Redesigning a nanobody against RraA, swap by swap

The target is the ribonuclease activity regulator RraA from Alphaproteobacteria.

Target sequence: MVDKELADKFKKISTATLTMQLLKRGIKSIWMHGPKPLSQSQERIAGPAYTLRFIPGREDLNGPDSLKRTDLAQRRAIEECPPGYILVVDALGREDGAAIGDILATRLQVRGVAGLVSDANVRDADGVMASGLPVWCPGAAAPASVANLSDGELEVPIGCGGVAVIPGDWIIADNDGVVVVPKSIAKEIANDGLEQEIHEVFILEQVRNGAEIPGHYPPNEENVSKYQEWRIKRNLS

Starting nanobody, numbered sequentially along the chain: QVQLQESGGGLVQAGGSLRLSCAVSGITVSQYYLYWYRQAPGKQRELVAIITLRGLTLYADSAKGRFTISRDNTKNTVYLQMDNLKPEDTAVYYCNAMNLRGEYWGQGTQVTVSS

Backbone model:
Amino acid sequence: MVDKELADKFKKISTATLTMQLLKRGIKSIWMHGPKPLSQSQERIAGPAYTLRFIPGREDLNGPDSLKRTDLAQRRAIEECPPGYILVVDALGREDGAAIGDILATRLQVRGVAGLVSDANVRDADGVMASGLPVWCPGAAAPASVANLSDGELEVPIGCGGVAVIPGDWIIADNDGVVVVPKSIAKEIANDGLEQEIHEVFILEQVRNGAEIPGHYPPNEENVSKYQEWRIKRNLS
Amino acid sequence: QVQLQESGGGLVQAGGSLRLSCAVSGITVSQYYLYWYRQAPGKQRELVAIITLRGLTLYADSAKGRFTISRDNTKNTVYLQMDNLKPEDTAVYYCNAMNLRGEYWGQGTQVTVSS
Repeated sequence: MVDKELADKFKKISTATLTMQLLKRGIKSIWMHGPKPLSQSQERIAGPAYTLRFIPGREDLNGPDSLKRTDLAQRRAIEECPPGYILVVDALGREDGAAIGDILATRLQVRGVAGLVSDANVRDADGVMASGLPVWCPGAAAPASVANLSDGELEVPIGCGGVAVIPGDWIIADNDGVVVVPKSIAKEIANDGLEQEIHEVFILEQVRNGAEIPGHYPPNEENVSKYQEWRIKRNLS
Repeated sequence: QVQLQESGGGLVQAGGSLRLSCAVSGITVSQYYLYWYRQAPGKQRELVAIITLRGLTLYADSAKGRFTISRDNTKNTVYLQMDNLKPEDTAVYYCNAMNLRGEYWGQGTQVTVSS
């Protein structure tokens, strides 16, 4: 069962803010290289990771009947990824083929999966966009996954976009890309991220009114005190 | 030319509800921090609600629990749903849009709450 309150919090925090909160804790290897929004109109998504790992293609593993098999991890991911989860695909960063096409994306959308994050391309990109499934991936490619990938595993630690993803880690994706928040600290990151979003309203107002960057962004002790006064004066709670 | 036009004000009984709208043209609401302010006669203008670029909503204590700020990016419109209205909510209500490039104000809409 997805923690909906936590998901709603993360949807109000930019990936940029999350990277700063994670950096404060010494965690910097959490922003994915490669995956980008497939559609310019996609909203920020947030959800726990459900992982799918491919391995490099090998012809003895991809026998003549492999497409008919229903026990493949890829096929099982499409049917078993829970609603509100984000399917995260490790396809080895391959750009010469696609991990997921429009039919599989449509099935994920119908099942209420929150989105797809892949380090490989999608196939039939217009159809994927039409499905309404939010997608972050490097782009589009015509060849199907069986051309270059062999079946792997579900719900294992993976690499995606150069970032480690453990099953159940929180995935947040927006126009600045995809960030992984370790599940063990997700609640505290979300709460601190929301506070940072509020603080940045104050900072923006100061800068709009001519404040210089030193002492204001990041705020020094004096300007943290002014922020607290700003909240009290406006009676914000 | 940028224009913010409030509507939906009027006279309402205490305990009633109103929905204010702010129709915006000349700018895209999704690129701005959006505010509702109010000013009662003889009083200073006060903040009521904020919605951030990311959709985070913030409320003054006097509005929290009773008022809801929202936006519709496709209609380029900002809303303030006001429930359980009290006579002390009587004021002219203004919408405001602000980012680093500019700040714009609406002309205001009168809300009068009778006891």

All structures and binding changes here are computer predictions, not lab measurements.

The first mutant is Tyr35Asn, in the nanobody's CDR1, where the tyrosine makes a hydrogen bond to the target's Glu205. The swap is predicted to weaken binding. The mutant has no reliable docked position, so there are no new contacts to read. Asparagine can form hydrogen bonds too, but it is much shorter and may simply fail to reach the glutamate. The starting sequence remains the working design, meaning the best so far and the base for the next swap.

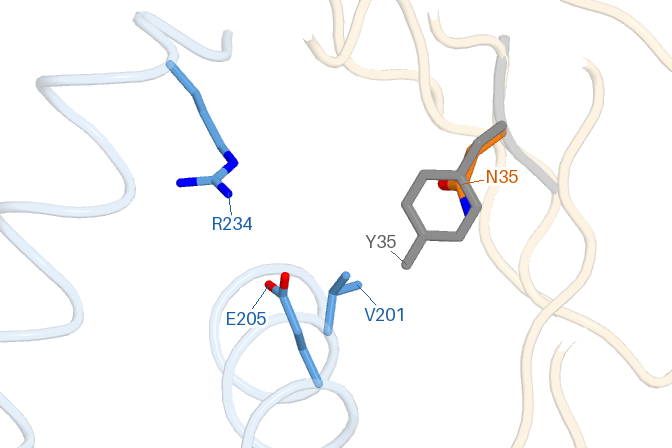
Tyr35Asn near the target's Val201, Glu205 and Arg234, with the old side chain in gray, the new one in orange and target residues in blue. Throughout, dashed lines are the polar contacts of just the one model drawn; some don't hold up in repeat predictions, and the text doesn't count them.

Next comes Arg54Leu, in CDR2. The arginine rests against the target's Lys12 and Ser14 and forms a salt bridge with Glu197, while sitting close to the like-charged Arg44. Predicted affinity for the target is higher than the working design's. Leucine gives up the salt bridge but packs against Lys12, Ile13, Ser14 and Arg44. Elsewhere, the nanobody's Tyr37 gains a hydrogen bond to the target's Arg234, and its Leu100 reaches Val207. Removing a positive charge from an already positive patch probably outweighs the lost ion pair, and leucine can lie along the greasy stems of lysine and arginine. Arg54Leu joins the working design.

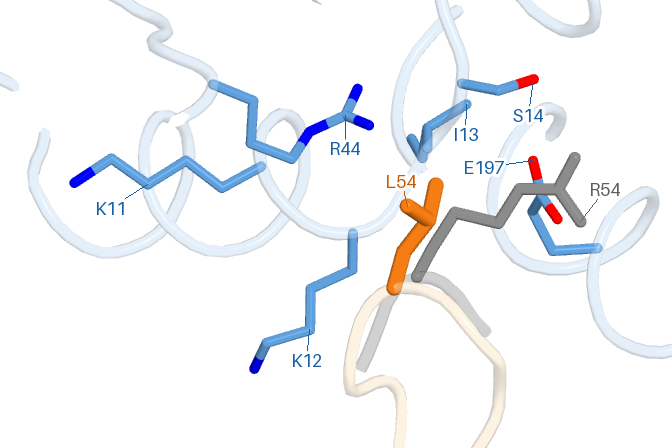
Arg54Leu with the target's Lys12, Ile13, Ser14, Arg44 and Glu197.

One position along, Gly55Ala adds a methyl group to a CDR2 residue that only grazes the target's Lys12. With this swap, the complex is expected to be about as stable as before. Alanine makes the same glancing contact, apparently too little to matter, and the working design keeps its glycine.

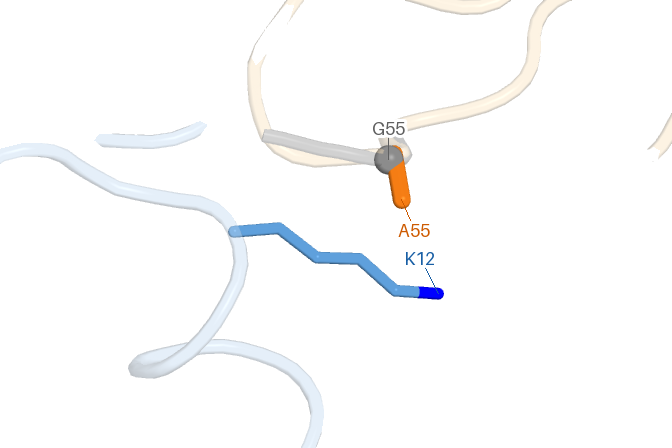
Gly55Ala beside the target's Lys12.

Met98Trp moves to CDR3, where the methionine lies across the target's Leu204, Glu205 and Arg208. With tryptophan introduced, predicted affinity falls sharply. The ring still meets Leu204 and Arg208, but no longer Glu205. The nanobody picks up contacts through Leu58 and Asn96, while its Tyr33 loses the target's Val201 and its Tyr37 and Leu47 both lose Arg234. Such scattered changes suggest that the rigid ring shifts the whole nanobody, where flexible methionine could mold itself to the helix. Met98 stays.

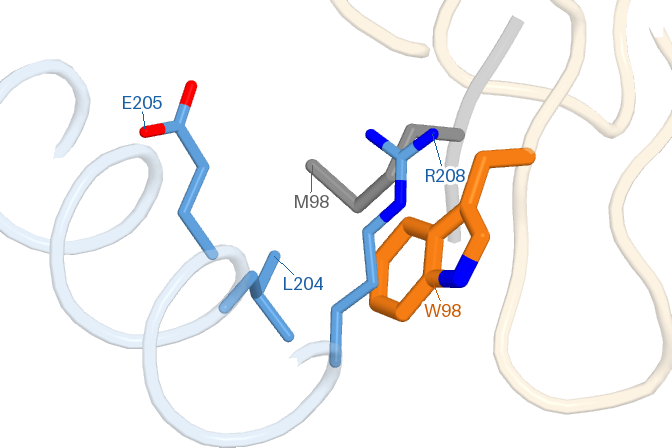
Met98Trp against the target's Leu204, Glu205 and Arg208.

Back in CDR2, Leu56Met replaces a leucine that touches the target's Lys12, Leu194 and Ile198. This swap appears to compromise binding in the model. Methionine keeps Leu194 and Ile198, drops Lys12, and reaches Glu197 and Leu236, and the nanobody's Thr57 gains hydrogen bonds to the target's Ser237. In exchange, the framework loses the Tyr37 bond to Arg234, the Leu47 contact with Leu236 and the backbone bond from Asp61 to Asn235. The longer side chain may be trading a good framework fit for less useful contacts, so the working design retains Leu56.

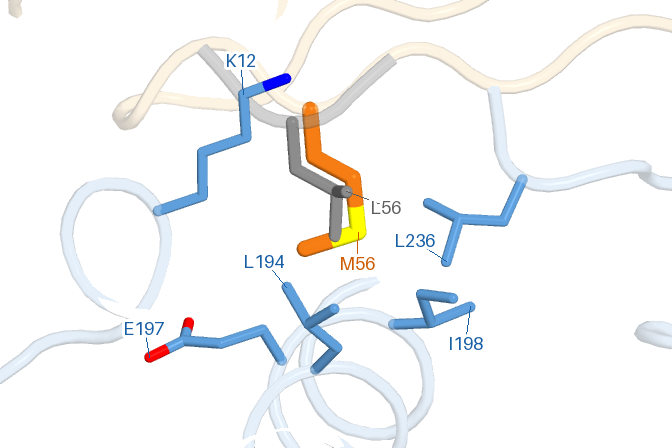
Leu56Met among the target's Lys12, Leu194, Glu197, Ile198 and Leu236.

Tyr33Leu changes a CDR1 residue whose ring sits on the target's Val201 and Leu204. The swap is predicted to improve binding. Leucine covers the same residues, and the only other difference is that the nanobody's Leu56 slips off the target's Ile198, so the contacts alone do not explain the gain. Possibly a compact aliphatic side chain fits this nonpolar stretch of helix better than a broad ring with a hydroxyl. Tyr33Leu is carried forward alongside Arg54Leu.

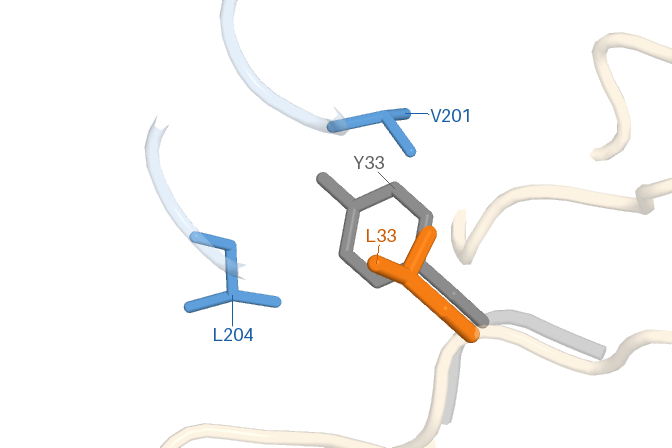
Tyr33Leu over the target's Val201 and Leu204.

Gly55Ala now returns on this updated background, where the glycine still just brushes the target's Lys12. Modelled affinity is similar to that of the working design. This time alanine settles against Lys12, while the nanobody's Lys64 loses a hydrogen bond to the target's Ser237. Both changes seem minor, and the swap is not adopted.

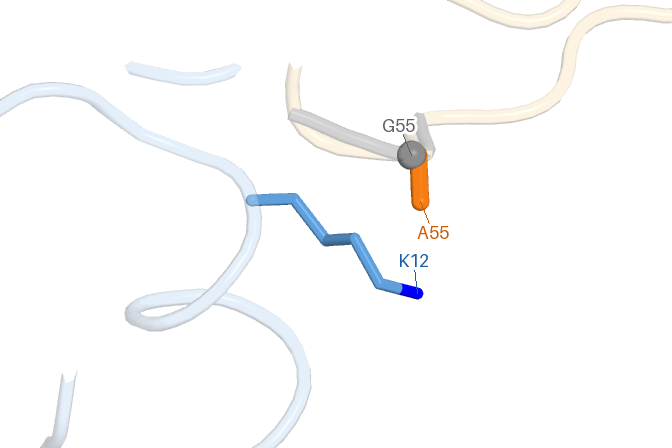
Gly55Ala on the Leu33 background, next to the target's Lys12.

Gly55Trp puts a far larger side chain at that same point of light contact with the target's Lys12. The computed complex is about as stable as before. Even tryptophan hardly meets the lysine, and the nanobody's neighboring Leu54 loses touch with the target's Arg44. Since glycine, alanine and tryptophan all fare alike, this position probably faces mostly solvent. Glycine remains.

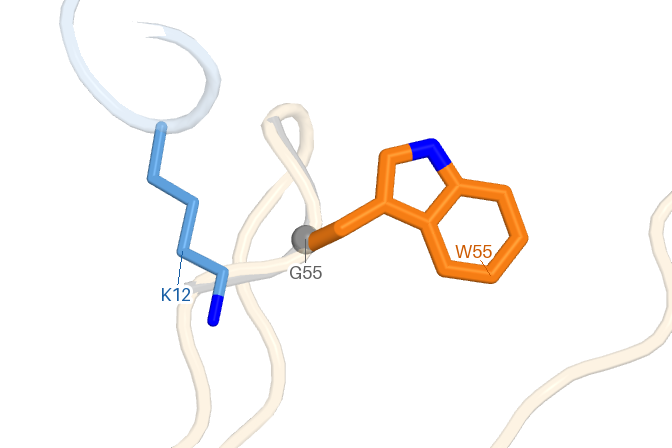
Gly55Trp beside the target's Lys12.

Gly102Ala alters a CDR3 glycine that skims the target's Arg208. With alanine in place, predicted affinity holds steady. The contact with Arg208 stays marginal, and the nanobody's Asp61 loses a hydrogen bond to the target's Ser237 at no evident cost. This looks like another position on the rim of the interface, and the working design is unchanged.

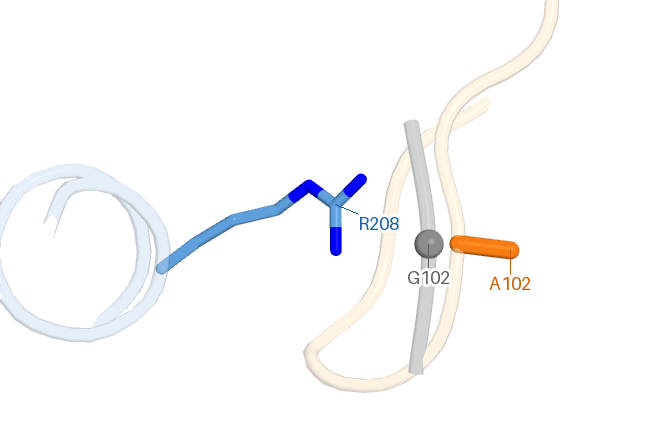
Gly102Ala near the target's Arg208.

Tyr35Phe removes just the hydroxyl from the CDR1 tyrosine, which at this stage both hydrogen bonds to the target's Glu205 and leans against it. In the prediction, the swap appears to hurt binding. Phenylalanine loses Glu205 and makes only faint contact with Val201. The nanobody's Leu56 regains the target's Ile198, but its Tyr37 and Lys64 lose their hydrogen bonds to Arg234 and Ser237. Because the ring is preserved, this comparison points to the hydroxyl, and its bond to the glutamate, as a real part of what tyrosine offers. Tyr35 is kept.

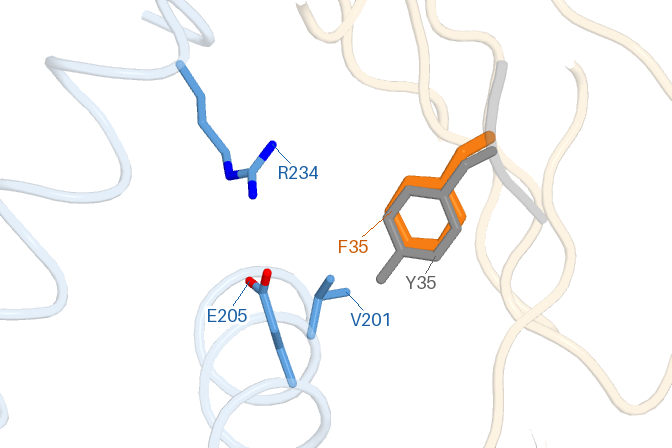
Tyr35Phe with the target's Val201, Glu205 and Arg234.

Leu58His changes a CDR2 leucine that rests on the target's Ile198. The swap is predicted to weaken binding severely. No dependable pose emerges, so any explanation is tentative, but a polar, flat ring is likely a poor partner for the hydrocarbon surface of Ile198 and nearby Leu236. The mutant is set aside.

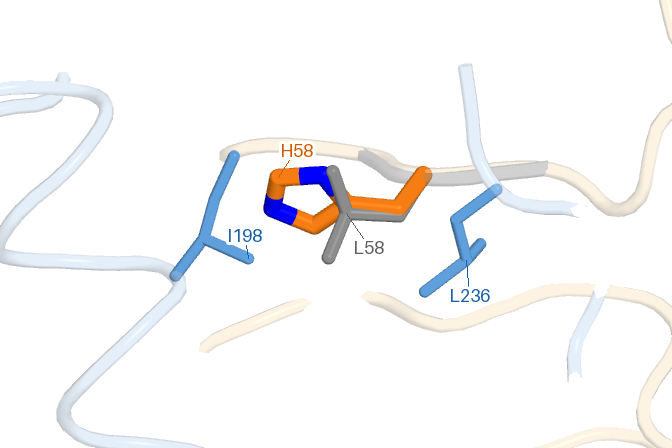
Leu58His laid onto the earlier design's pose, with the target's Ile198 and Leu236.

Leu58Ile replaces that same leucine on the target's Ile198 with its isomer, which branches closer to the backbone. Predicted affinity comes out higher than the working design's. Isoleucine holds on to Ile198 and also packs against Leu236. Nearby, the nanobody's Asp61 gains a hydrogen bond to the backbone of the target's Ser237, while its Lys64 loses one to that residue. Size and greasiness are essentially unchanged, so shape is the likely reason: isoleucine seems to bridge the target's helix and the tail of its chain. Leu58Ile enters the working design.

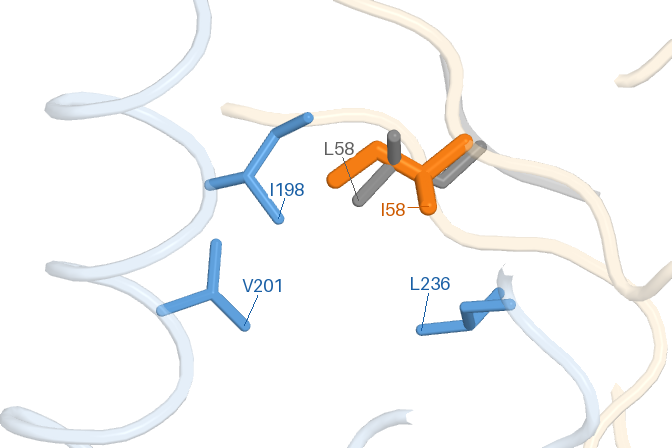
Leu58Ile with the target's Ile198, Val201 and Leu236.

Leu33Asn revisits the CDR1 leucine that covers the target's Val201 and Leu204, substituting a polar side chain of similar size. If the nanobody takes this swap, the complex is expected to be much less stable. Asparagine scarcely touches either residue. The nanobody also loses the Tyr35 bond to Glu205, the Leu47 contact with Leu236 and the Asp61 bond to the Ser237 backbone. Leucine's advantage over tyrosine is therefore unlikely to come from smaller size alone, as the patch seems to need a nonpolar partner. Leu33 stays.

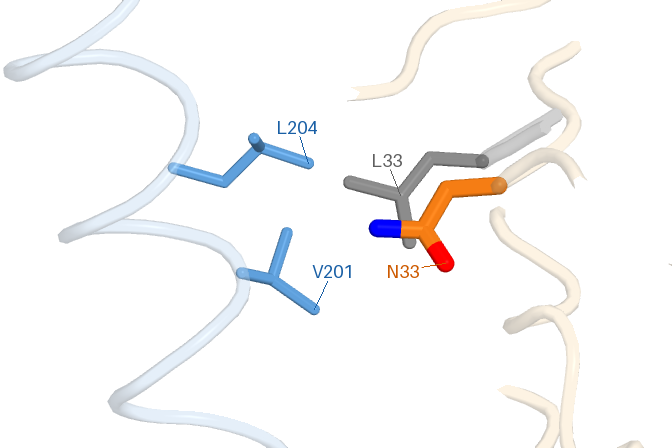
Leu33Asn over the target's Val201 and Leu204.

Tyr35Ile puts a branched hydrocarbon in place of the CDR1 tyrosine that bonds to the target's Glu205. With this change, modelled affinity drops steeply. Isoleucine finds no lasting contact with the target. In the framework, Tyr37 loses Arg234, Leu47 loses Leu236, and Asp61 exchanges its backbone-to-backbone bond with Asn235 for a different hydrogen bond to that residue. The chemistry that suits positions 33 and 58 probably fails here because isoleucine is short and has nothing to offer a carboxylate. The working design keeps its tyrosine.

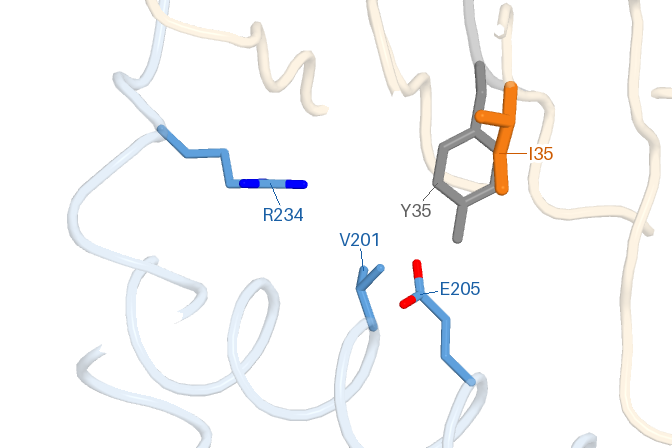
Tyr35Ile near the target's Val201, Glu205 and Arg234.

Tyr35Gly removes the side chain altogether, and with it the hydroxyl that meets the target's Glu205. The swap appears to compromise predicted binding badly. Glycine makes no consistent contact. The nanobody's Leu56 and Ile58 pick up the target's Ile198 and Val201, respectively, but Tyr37 again loses Arg234, and Asp61 rearranges its bonding to Asn235 and lets go of the Ser237 backbone. Taken with asparagine, phenylalanine and isoleucine, this suggests that the position needs both tyrosine's reach and its hydrogen-bonding tip. Tyr35 remains.

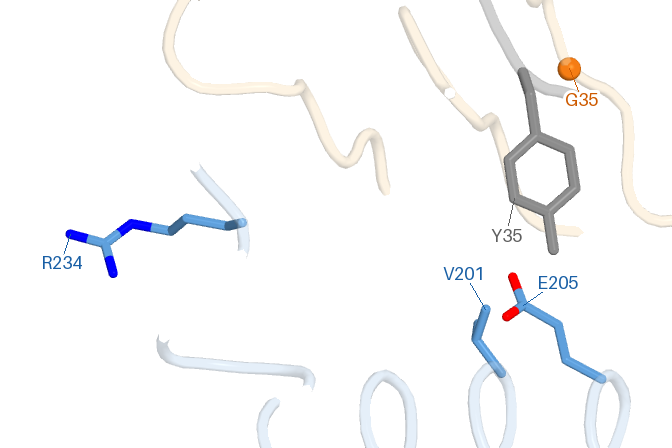
Tyr35Gly near the target's Val201, Glu205 and Arg234.

Ile58Tyr brings a large aromatic side chain to the CDR2 position that spans the target's Ile198 and Leu236. The swap is predicted to weaken binding greatly. As with histidine, the model cannot place the mutant with any certainty. Both have rings with polar groups, so bulk, polarity or both may be at fault in a spot that seems shaped for a branched hydrocarbon. Ile58 is retained.

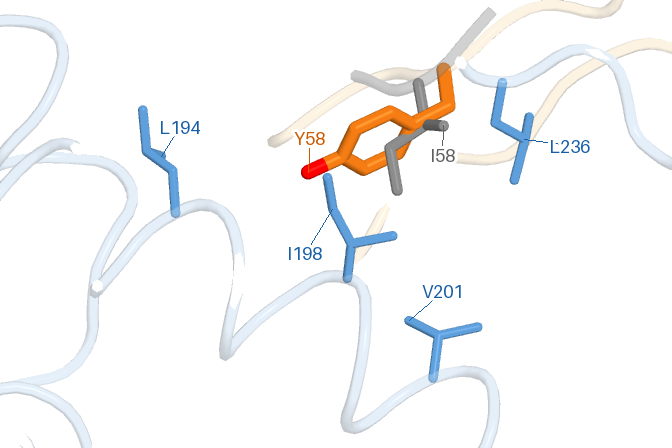
Ile58Tyr among the target's Leu194, Ile198, Val201 and Leu236.

The best design overall is Tyr33Leu + Arg54Leu + Leu58Ile. It is predicted to bind far better than the starting nanobody, and its interface is modelled with confidence.

Final sequence: QVQLQESGGGLVQAGGSLRLSCAVSGITVSQYLLYWYRQAPGKQRELVAIITLLGLTIYADSAKGRFTISRDNTKNTVYLQMDNLKPEDTAVYYCNAMNLRGEYWGQGTQVTVSS

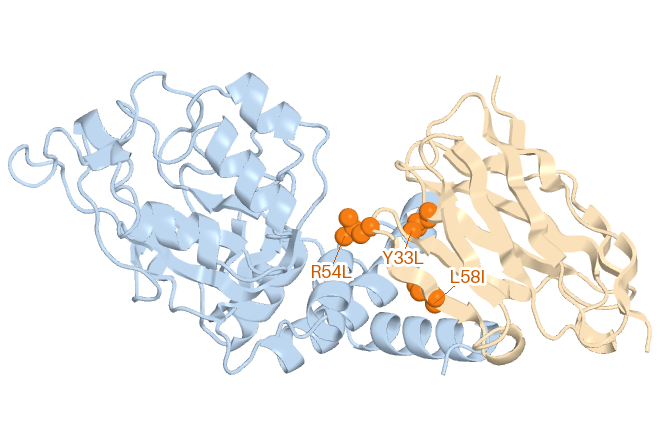
The whole final complex, with the target in pale blue, the nanobody in pale orange and the side chains that differ from the start as orange spheres.

Against RraA, the predictions favor medium-sized nonpolar side chains along the target helix that runs from Leu194 to Arg208. On the nanobody, that means Leu33 on Val201 and Leu204, Leu56 on Leu194, Ile58 between Ile198 and Leu236, and a flexible Met98 across Leu204, Glu205 and Arg208. Beside the target's Lys12 and Arg44, they favor a neutral leucine at position 54 over arginine, even at the price of a salt bridge.

Among the polar contacts, the clearest preference is for the nanobody's Tyr35 bonded to the target's Glu205. The framework residues Tyr37, Leu47 and Asp61 hold the target's tail from Arg234 to Ser237, and Asn99 and Leu100 in CDR3 meet the helix around Arg208. None of these was swapped, though weaker predicted binding often comes with a disturbed framework grip. Positions 55 and 102 seem indifferent to the swaps tried. The predictions argue against replacing Tyr35, and against asparagine at 33, methionine at 56, histidine or tyrosine at 58, and tryptophan at 98.